Mutating a nanobody against a NosD domain-containing protein

The target is a NosD domain-containing protein: MLNNLFVDNGDGLELTRGAAFNLVANNLFTSTKANPEPSQGIEILWGNDNAVVGNKFENYSDGLQINWGKRNYIAYNELTNNSIGFNLTGDGNIFDSNKVHGNRVGVAIRSEKDANARTTLTKNLIWNNGKDIKRCEA

The starting nanobody, numbered sequentially rather than by an antibody scheme, is: QVQLQESGGGLVQPGGSLRLSCAASGSLSGSYGAGWYRQAPGKQREPVAISKSSDDHRYAEPVKGRFTISRDNAQNKVYLQMNSLKPEDTAVYYCWLFEYREVTISWGQGTQVTVSS

Computed backbone of the complex, before any changes:
């Protein structure tokens, strides 16, 4: 998925179980409706070992959502004007050099207690969100 | 704060059925995601089913076609109907609920399901 425009695509592009070694690069994901609940630019649902690089995600409930996806590389993306920029659970995912700003919550981490739910954040710029990083367990 | 209580687990023969229930107490004031997670003896916890909304449900491959997640919004309950049960479905089943407005996730304490001759 290279150099595409995704508009009002509901649950977004889905990377499900068996979706591995995909490159999703340089796309614009945008919603013309303000933050529909739920909506996602990309959903990684049990998808493993994928790369999501250089995309822009705007006006969703979640810019990028991971539900138990593992070892995905998420880099050089811009997430803005979402309710939640990154909405995460899953083991071994790497978030590198992303710009996350102007969201109600920048990064939401849903499952810190799962032994496999380790998230690596490196070189990201996370600013001007209602809350930059939130751990979601009450 | 939402608190979750699972029920409906038990002992059942292979091929049998069970219906798990997850009751949410407290105030639910907006959209939520919900789901079921299981942990078998000696294994790591794994997701089973996700209800992203009342009309959008997703399933792990081992249970697809056999398990059905559903909601009762009037009673604030989430269900997992488990049909054609197999010994490999033996696990403690946990429900979870994610509130979009609060950006919070809640977990239940679990209910045991045992599938054995």
């Amino acid at each position: 998925m290279l150099n595409n425009l995704f508009v009002d695509n509901g649950d977004g592009l889905e990377l499900t179980r068996g979706a591995a070694f995909n490159l999703v690069a340089n796309n614009l994901f945008t919603s013309t409706k303000a933050n529909p609940e739920p909506s996602q630019g990309i959903e990684i649902l049990w998808g493993n070992d994928n790369a999501v690089v250089g995309n822009k995600f705007e006006n969703y409930s979640d810019g990028l959502q991971i539900n138990w996806g593992k070892r995905n590389y998420i880099a050089y993306n811009e997430l803005t004007n979402n309710s939640i920029g990154f909405n995460l659970t899953g083991d071994g995912n790497i978030f590198d050099s992303n710009k996350v700003h102007g969201n109600r919550v920048g990064v939401a981490i849903r499952s810190e207690k799962d032994a496999n739910a380790r998230t690596t954040l490196t070189k990201n710029l996370i600013w001007n969100n209602g809350k930059d990083i939130k751990r979601c367990e009450a | 704060q939402v608190q979750l209580q699972e029920s409906g687990g038990g002992l059942v023969q292979p091929g049998g059925s069970l219906r798990l229930s997850c009751a949410a107490s407290g105030s639910l004031s907006g959209s939520y995601g919900a789901g079921w997670y299981r942990q078998a003896p000696g294994k790591q916890r794994e997701p089973v089913a996700i209800s992203k909304s009342s009309d959008d449900h997703r399933y792990a491959e081992p249970v697809k076609g056999r398990f059905t997640i559903s909601r009762d919004n009037a009673q604030n309950k989430v269900y997992l109907q488990m049909n054609s049960l197999k010994p490999e479905d033996t696990a403690v089943y946990y429900c979870w609920l994610f509130e979009y407005r609060e950006v919070t996730i809640s977990w239940g304490q679990g209910t045991q399901v045992t599938v054995s001759s």

All structures and binding outcomes here are computed predictions, not measurements.

According to the prediction, the first variant, E102D/T104S/I105M in CDR3, binds far better than the starting design. Met105 keeps isoleucine's contact with target Arg110 and its backbone hydrogen bond to Cys136, while binder positions 102 and 104 stay peripheral. Elsewhere, binder Tyr100 gains a hydrogen bond to target Asp62. The loop may be settling better as a whole, though no single mutation can be credited. This variant becomes the incumbent.

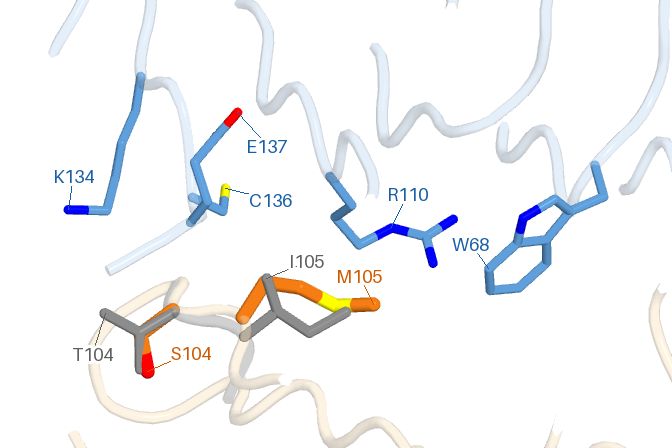
I105M and T104S near target Arg110 and Cys136, with old side chains gray, new ones orange and target residues blue. Only one of the repeated predictions is pictured each time, with dashes for its possible hydrogen bonds; only those that persist from model to model count as bonds in the text.

Relative to the incumbent, I50V/V103L makes the predicted interaction much weaker. Ile50 in CDR2 had rested against target Trp46 and Asn67, and Val103 in CDR3 against target Ile84, Val105 and Lys134. The variant cannot be placed reliably, so a tight size requirement at either site is only a guess.

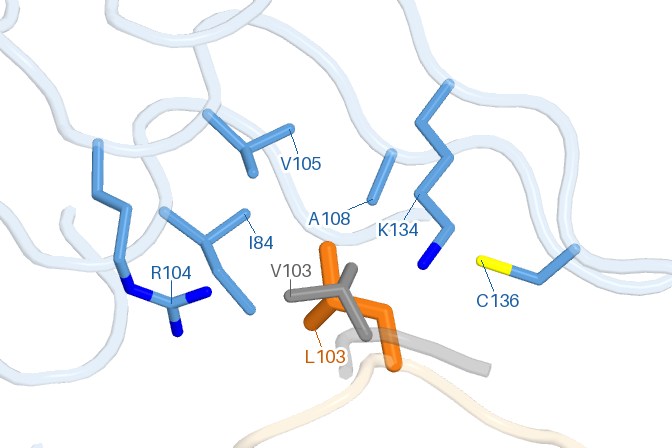
V103L beside target Ile84, Val105 and Lys134.

For K52R/Y59F/S104D, the prediction is severely impaired binding. Lys52 in CDR2 had a salt bridge to target Glu43 and a hydrogen bond to Gln40, whereas binder Tyr59 and Ser104 only grazed the surface. Bulkier arginine may not fit lysine's site, but there is no dependable structure to check.

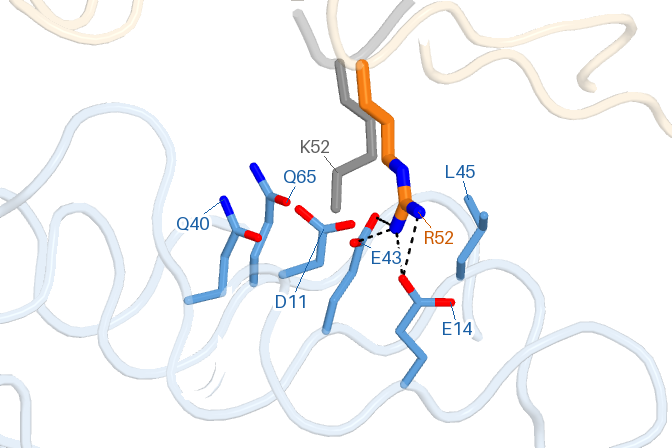
K52R near target Gln40 and Glu43.

S31L/I50L/Y100K pushes predicted binding sharply downward. Leu31 in CDR1 loses serine's hydrogen bond to target Glu37, and binder Leu50 shifts onto target Trp68. Lys100 in CDR3 forms salt bridges with target Glu37 and Asp62 but gives up contact with Pro38 and the backbone bond to Arg104. New charge pairs apparently do not cover the combined losses.

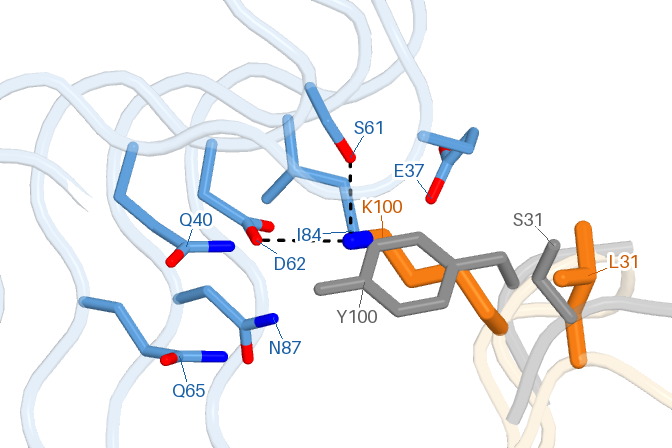
Y100K and S31L near target Glu37, Ser61 and Asp62.

Carrying S31D/D55G, the modelled complex appears far less stable than the incumbent. Binder Asp31 lies against target Glu37 without the former hydrogen bond, while position 55 in CDR2 has no lasting contact before or after. Crowded negative charges in this arrangement, or a loop loosened by glycine, could be responsible.

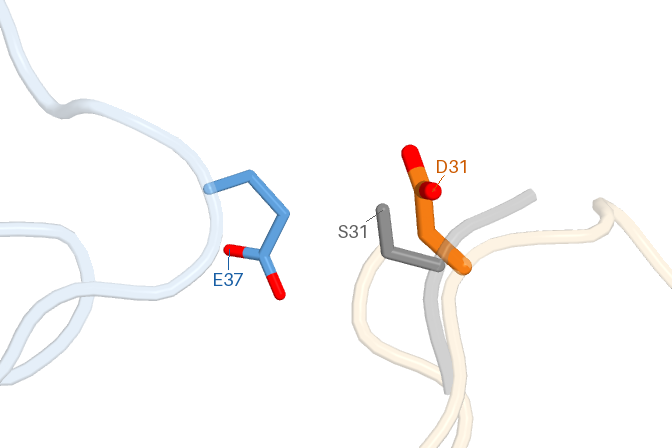
S31D beside target Glu37.

The I50L/Y59N/S104G variant is predicted to bind far worse than the incumbent. Binder Leu50 again leaves target Trp46 and Asn67 for Trp68, while binder Asn59 and Gly104 replace residues with little contact to lose. Isoleucine's shape may matter at position 50, although it has never been changed alone.

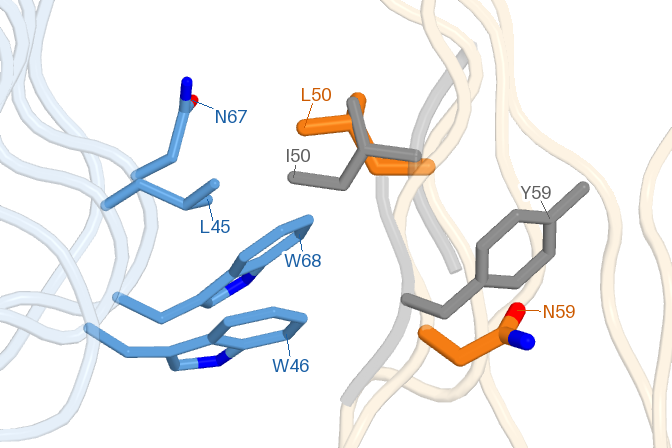
I50L and Y59N near target Trp46, Asn67 and Trp68.

Compared with the incumbent, S31D/G33E in CDR1 makes the computed interaction stronger. Where glycine offered no side chain, binder Glu33 forms a salt bridge with target Arg110 and a hydrogen bond to Gln65, which plausibly outweigh its closeness to target Asp62. Binder Asp31 now only brushes target Glu37, perhaps easing repulsion. Binder Lys52 and Tyr100 also gain hydrogen bonds, to target Gln65 and Gln40 respectively. Neither mutation is tested alone, and both pass into the new incumbent.

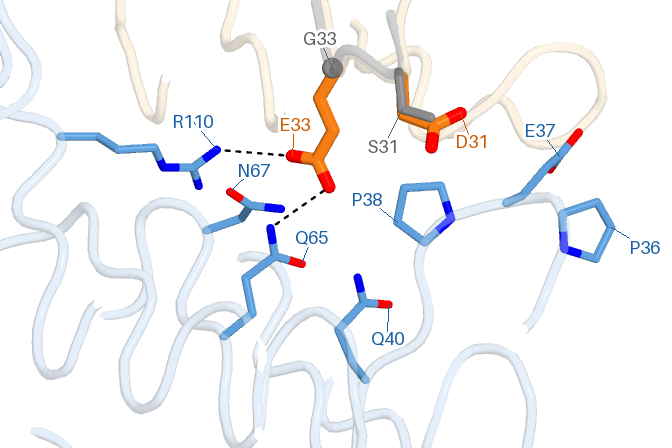
G33E and S31D near target Glu37, Gln65 and Arg110.

Modelling F98P/Y100I gives greatly impaired binding. In CDR3, Phe98 had nestled against target Ile84, Asn87 and Arg110, and binder Tyr100 had combined ring contacts with hydrogen bonds to target Gln40 and Asp62. No convincing complex emerges, possibly because both rings are gone and proline constrains the backbone.

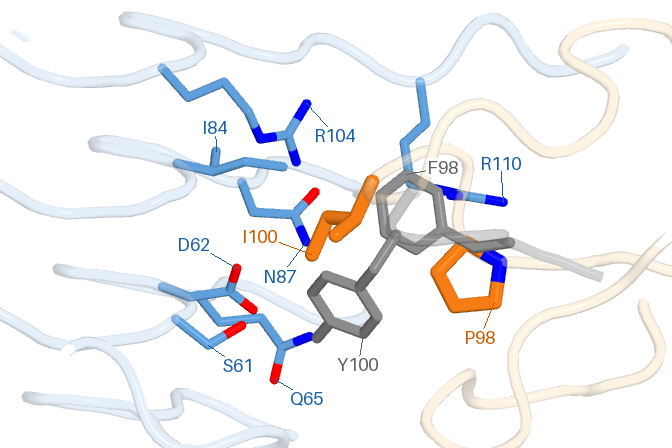
Y100I and F98P near target Asp62, Ile84 and Arg110.

D56N/Y100T/S104G moves expected binding downward. Asn56 in CDR2 gains a hydrogen bond to target Asp11, but binder Thr100 trades tyrosine's whole network for a hydrogen bond to target Glu37. Next to the new Gly104, binder Met105 loses its backbone bond to target Cys136. A less firmly anchored CDR3 is a reasonable reading.

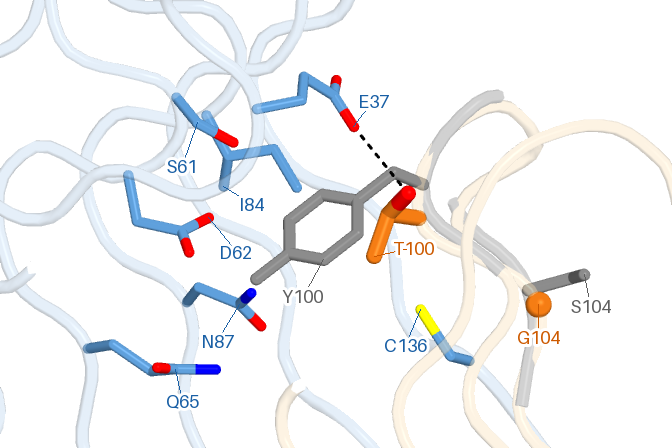
Y100T and S104G near target Glu37, Asp62 and Cys136.

With E33D/M105Q, the predicted complex looks much less stable than the incumbent. Binder Asp33 keeps the charge but is one carbon shorter, and its bonds to target Arg110 and Gln65 disappear, suggesting that reach matters. Binder Gln105 hydrogen-bonds to the target backbone at Ser111 and Cys136 but lacks methionine's contact with Trp68. Binder Tyr100 also lets go of target Asp62.

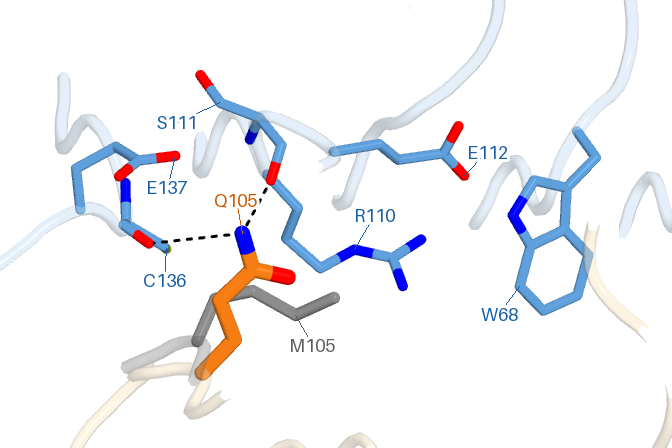
M105Q near target Trp68, Ser111 and Cys136.

According to the prediction, D55G/R58L/F98I binds far worse than the incumbent. It removes the salt bridges from Arg58 in CDR2 to target Glu14 and Glu43, along with the ring of binder Phe98. Without a trustworthy bound structure, the effects cannot be separated.

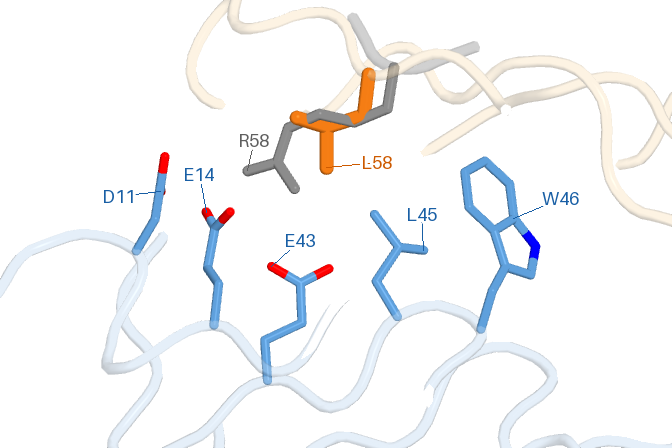
R58L near target Glu14, Glu43 and Leu45.

Relative to the incumbent, D31N/E33F/Y100F makes the modelled interaction much weaker. Binder Asn31 gains a hydrogen bond to target Glu37. However, binder Phe33 touches target Gln65 and Arg110 without glutamate's polar bonds, and binder Phe100 lacks the hydroxyl for bonding to target Gln40 and Asp62. This polar patch seems to need more than filled space.

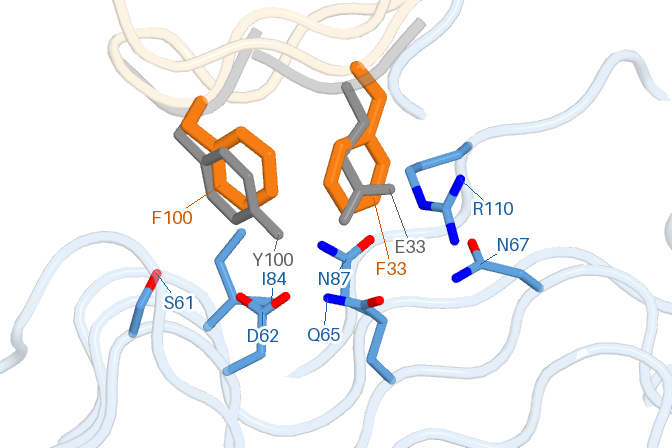
Y100F and E33F near target Asp62, Gln65 and Arg110.

For Y59N/M105L, the prediction is essentially unaltered binding. Binder Asn59, like tyrosine, only skims target Trp46. Binder Leu105 exchanges contact with target Trp68 and Arg110 for Glu137 and preserves the backbone bond to Cys136, so the site may accept more than one hydrophobic shape. The incumbent stays.

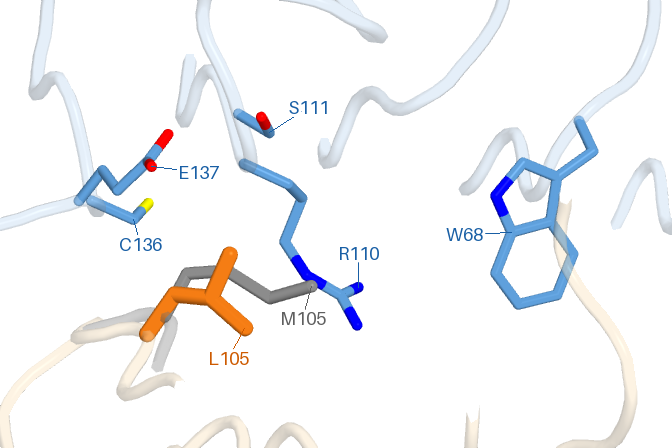
M105L near target Arg110, Cys136 and Glu137.

E33T/W96Y pushes computed binding downward. Tyr96 in CDR3 still leans on target Trp68, as tryptophan did, but the short binder Thr33 makes no persistent contact. Losing the links to target Arg110 and Gln65 is a likely cost, though the smaller ring could contribute too.

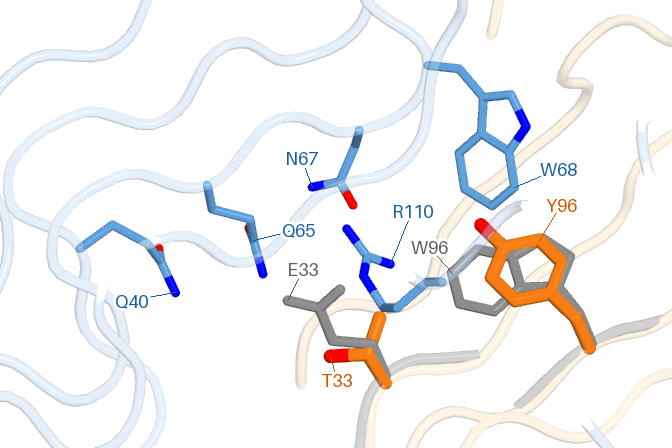
E33T and W96Y near target Gln65, Trp68 and Arg110.

Carrying Y100L/D102Y, the modelled complex appears less stable than the incumbent. Of tyrosine's target partners, binder Leu100 retains only Pro38. Binder Tyr102 adds a backbone hydrogen bond to target Lys134, which apparently cannot replace the bonds to Gln40, Asp62 and Arg104.

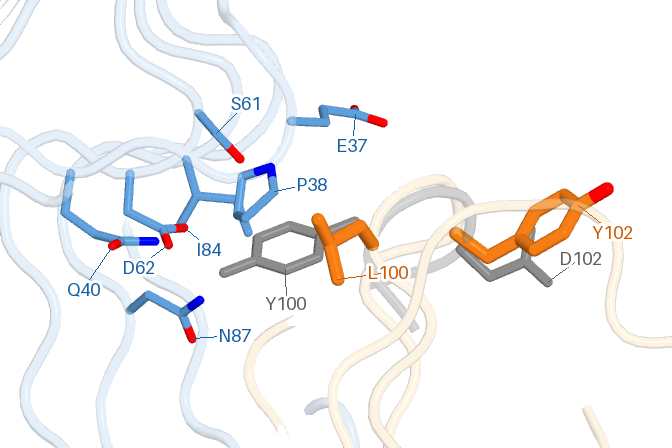
Y100L and D102Y with target Pro38, Gln40 and Asp62.

The D31I/E33D/M105Q variant is predicted to bind worse than the incumbent. Binder Asp33 again falls short of target Arg110, and binder Gln105 again misses target Trp68. The drop is milder than with E33D/M105Q alone, perhaps because binder Ile31 finds a hydrophobic contact with target Pro38.

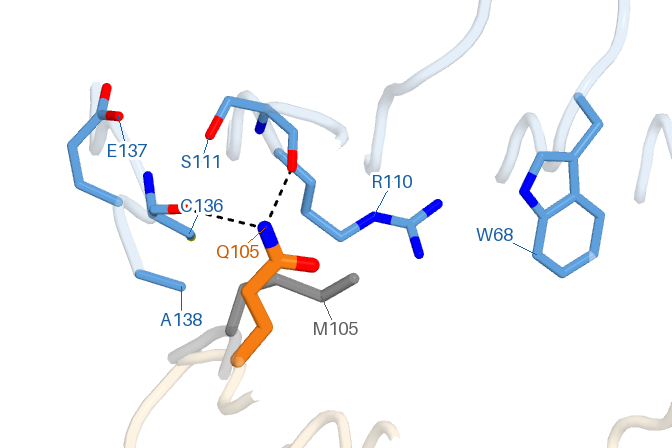
M105Q near target Arg110, Ser111 and Cys136.

Compared with the incumbent, R58E/Y59R makes the predicted interaction neither clearly stronger nor weaker. Reversing the charge at binder position 58 removes the salt bridges to target Glu14 and Glu43, yet the glutamate keeps contact with target Leu45 and adds Trp46. Binder Arg59 stays marginal. Those bridges may be worth less than they look, or the neighbouring arginine may preserve the local charge balance. The incumbent is kept.

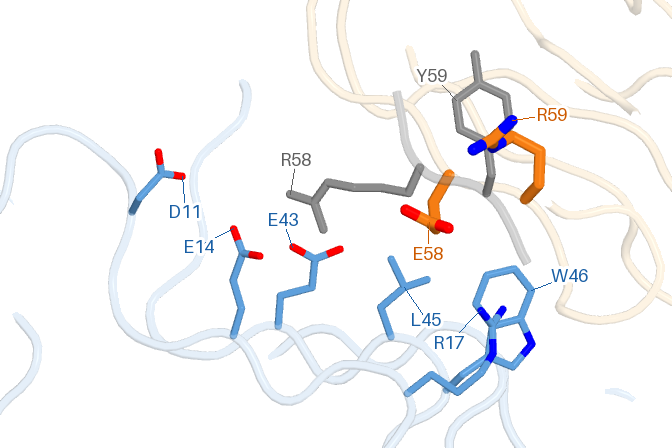
R58E and Y59R near target Glu14, Glu43, Leu45 and Trp46.

Modelling E33V/R58K/D102A gives heavily impaired binding. Binder Val33 loses hold of target Arg110 and Gln65, and binder Tyr100 parts from target Asp62 and Ile84. Binder Lys58 contacts target Leu45 and Trp46 without salt bridges, much as Glu58 did, and binder Ala102 gains a backbone bond to target Lys134. The disruption around binder positions 33 and 100 therefore seems the likelier cause.

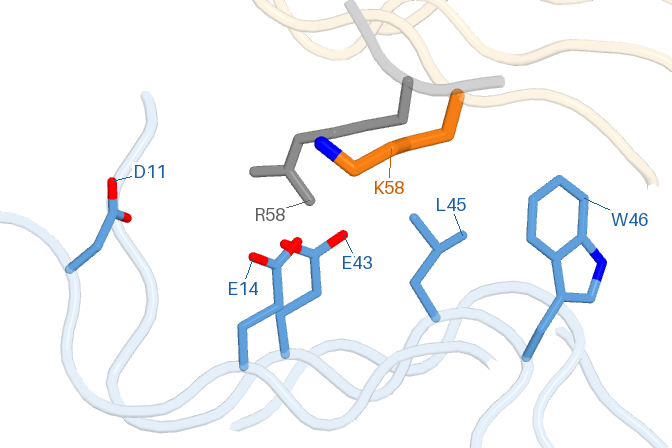
R58K near target Glu14, Leu45 and Trp46.

The best design overall carries S31D/G33E/E102D/T104S/I105M and is predicted to bind far better than the start, with a confidently modelled interface: QVQLQESGGGLVQPGGSLRLSCAASGSLSGDYEAGWYRQAPGKQREPVAISKSSDDHRYAEPVKGRFTISRDNAQNKVYLQMNSLKPEDTAVYYCWLFEYRDVSMSWGQGTQVTVSS

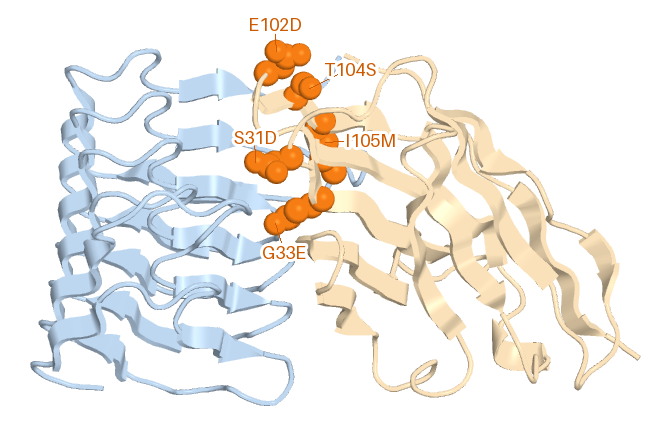
The final complex, with the target pale blue, the binder pale orange and the mutated side chains as orange spheres.

Against this target, the predictions favor polar groups with enough reach at binder positions 33 and 100. Glutamate at 33 engages target Arg110 and Gln65, while tyrosine at 100 lies against target Pro38 and Ile84 and hydrogen-bonds to Gln40 and Asp62. Every variant replacing either fares worse, even with aspartate at 33 or phenylalanine at 100, although other mutations always come along.

Around these, the predictions favor keeping the binder's hydrophobic contacts: Ile50 against target Trp46, Trp96 against target Trp68, and Phe98 and Val103 against target Ile84. Binder position 105 suits methionine, or perhaps leucine, with its backbone bonded to target Cys136, and binder Lys52 is best left paired with target Glu43. Binder positions 58 and 59 appear more forgiving. The changes to avoid, as far as these combined mutations show, are shortening the central polar side chains, stripping aromatic rings from CDR3, and assuming that a similar aliphatic residue will serve at 50 or 103.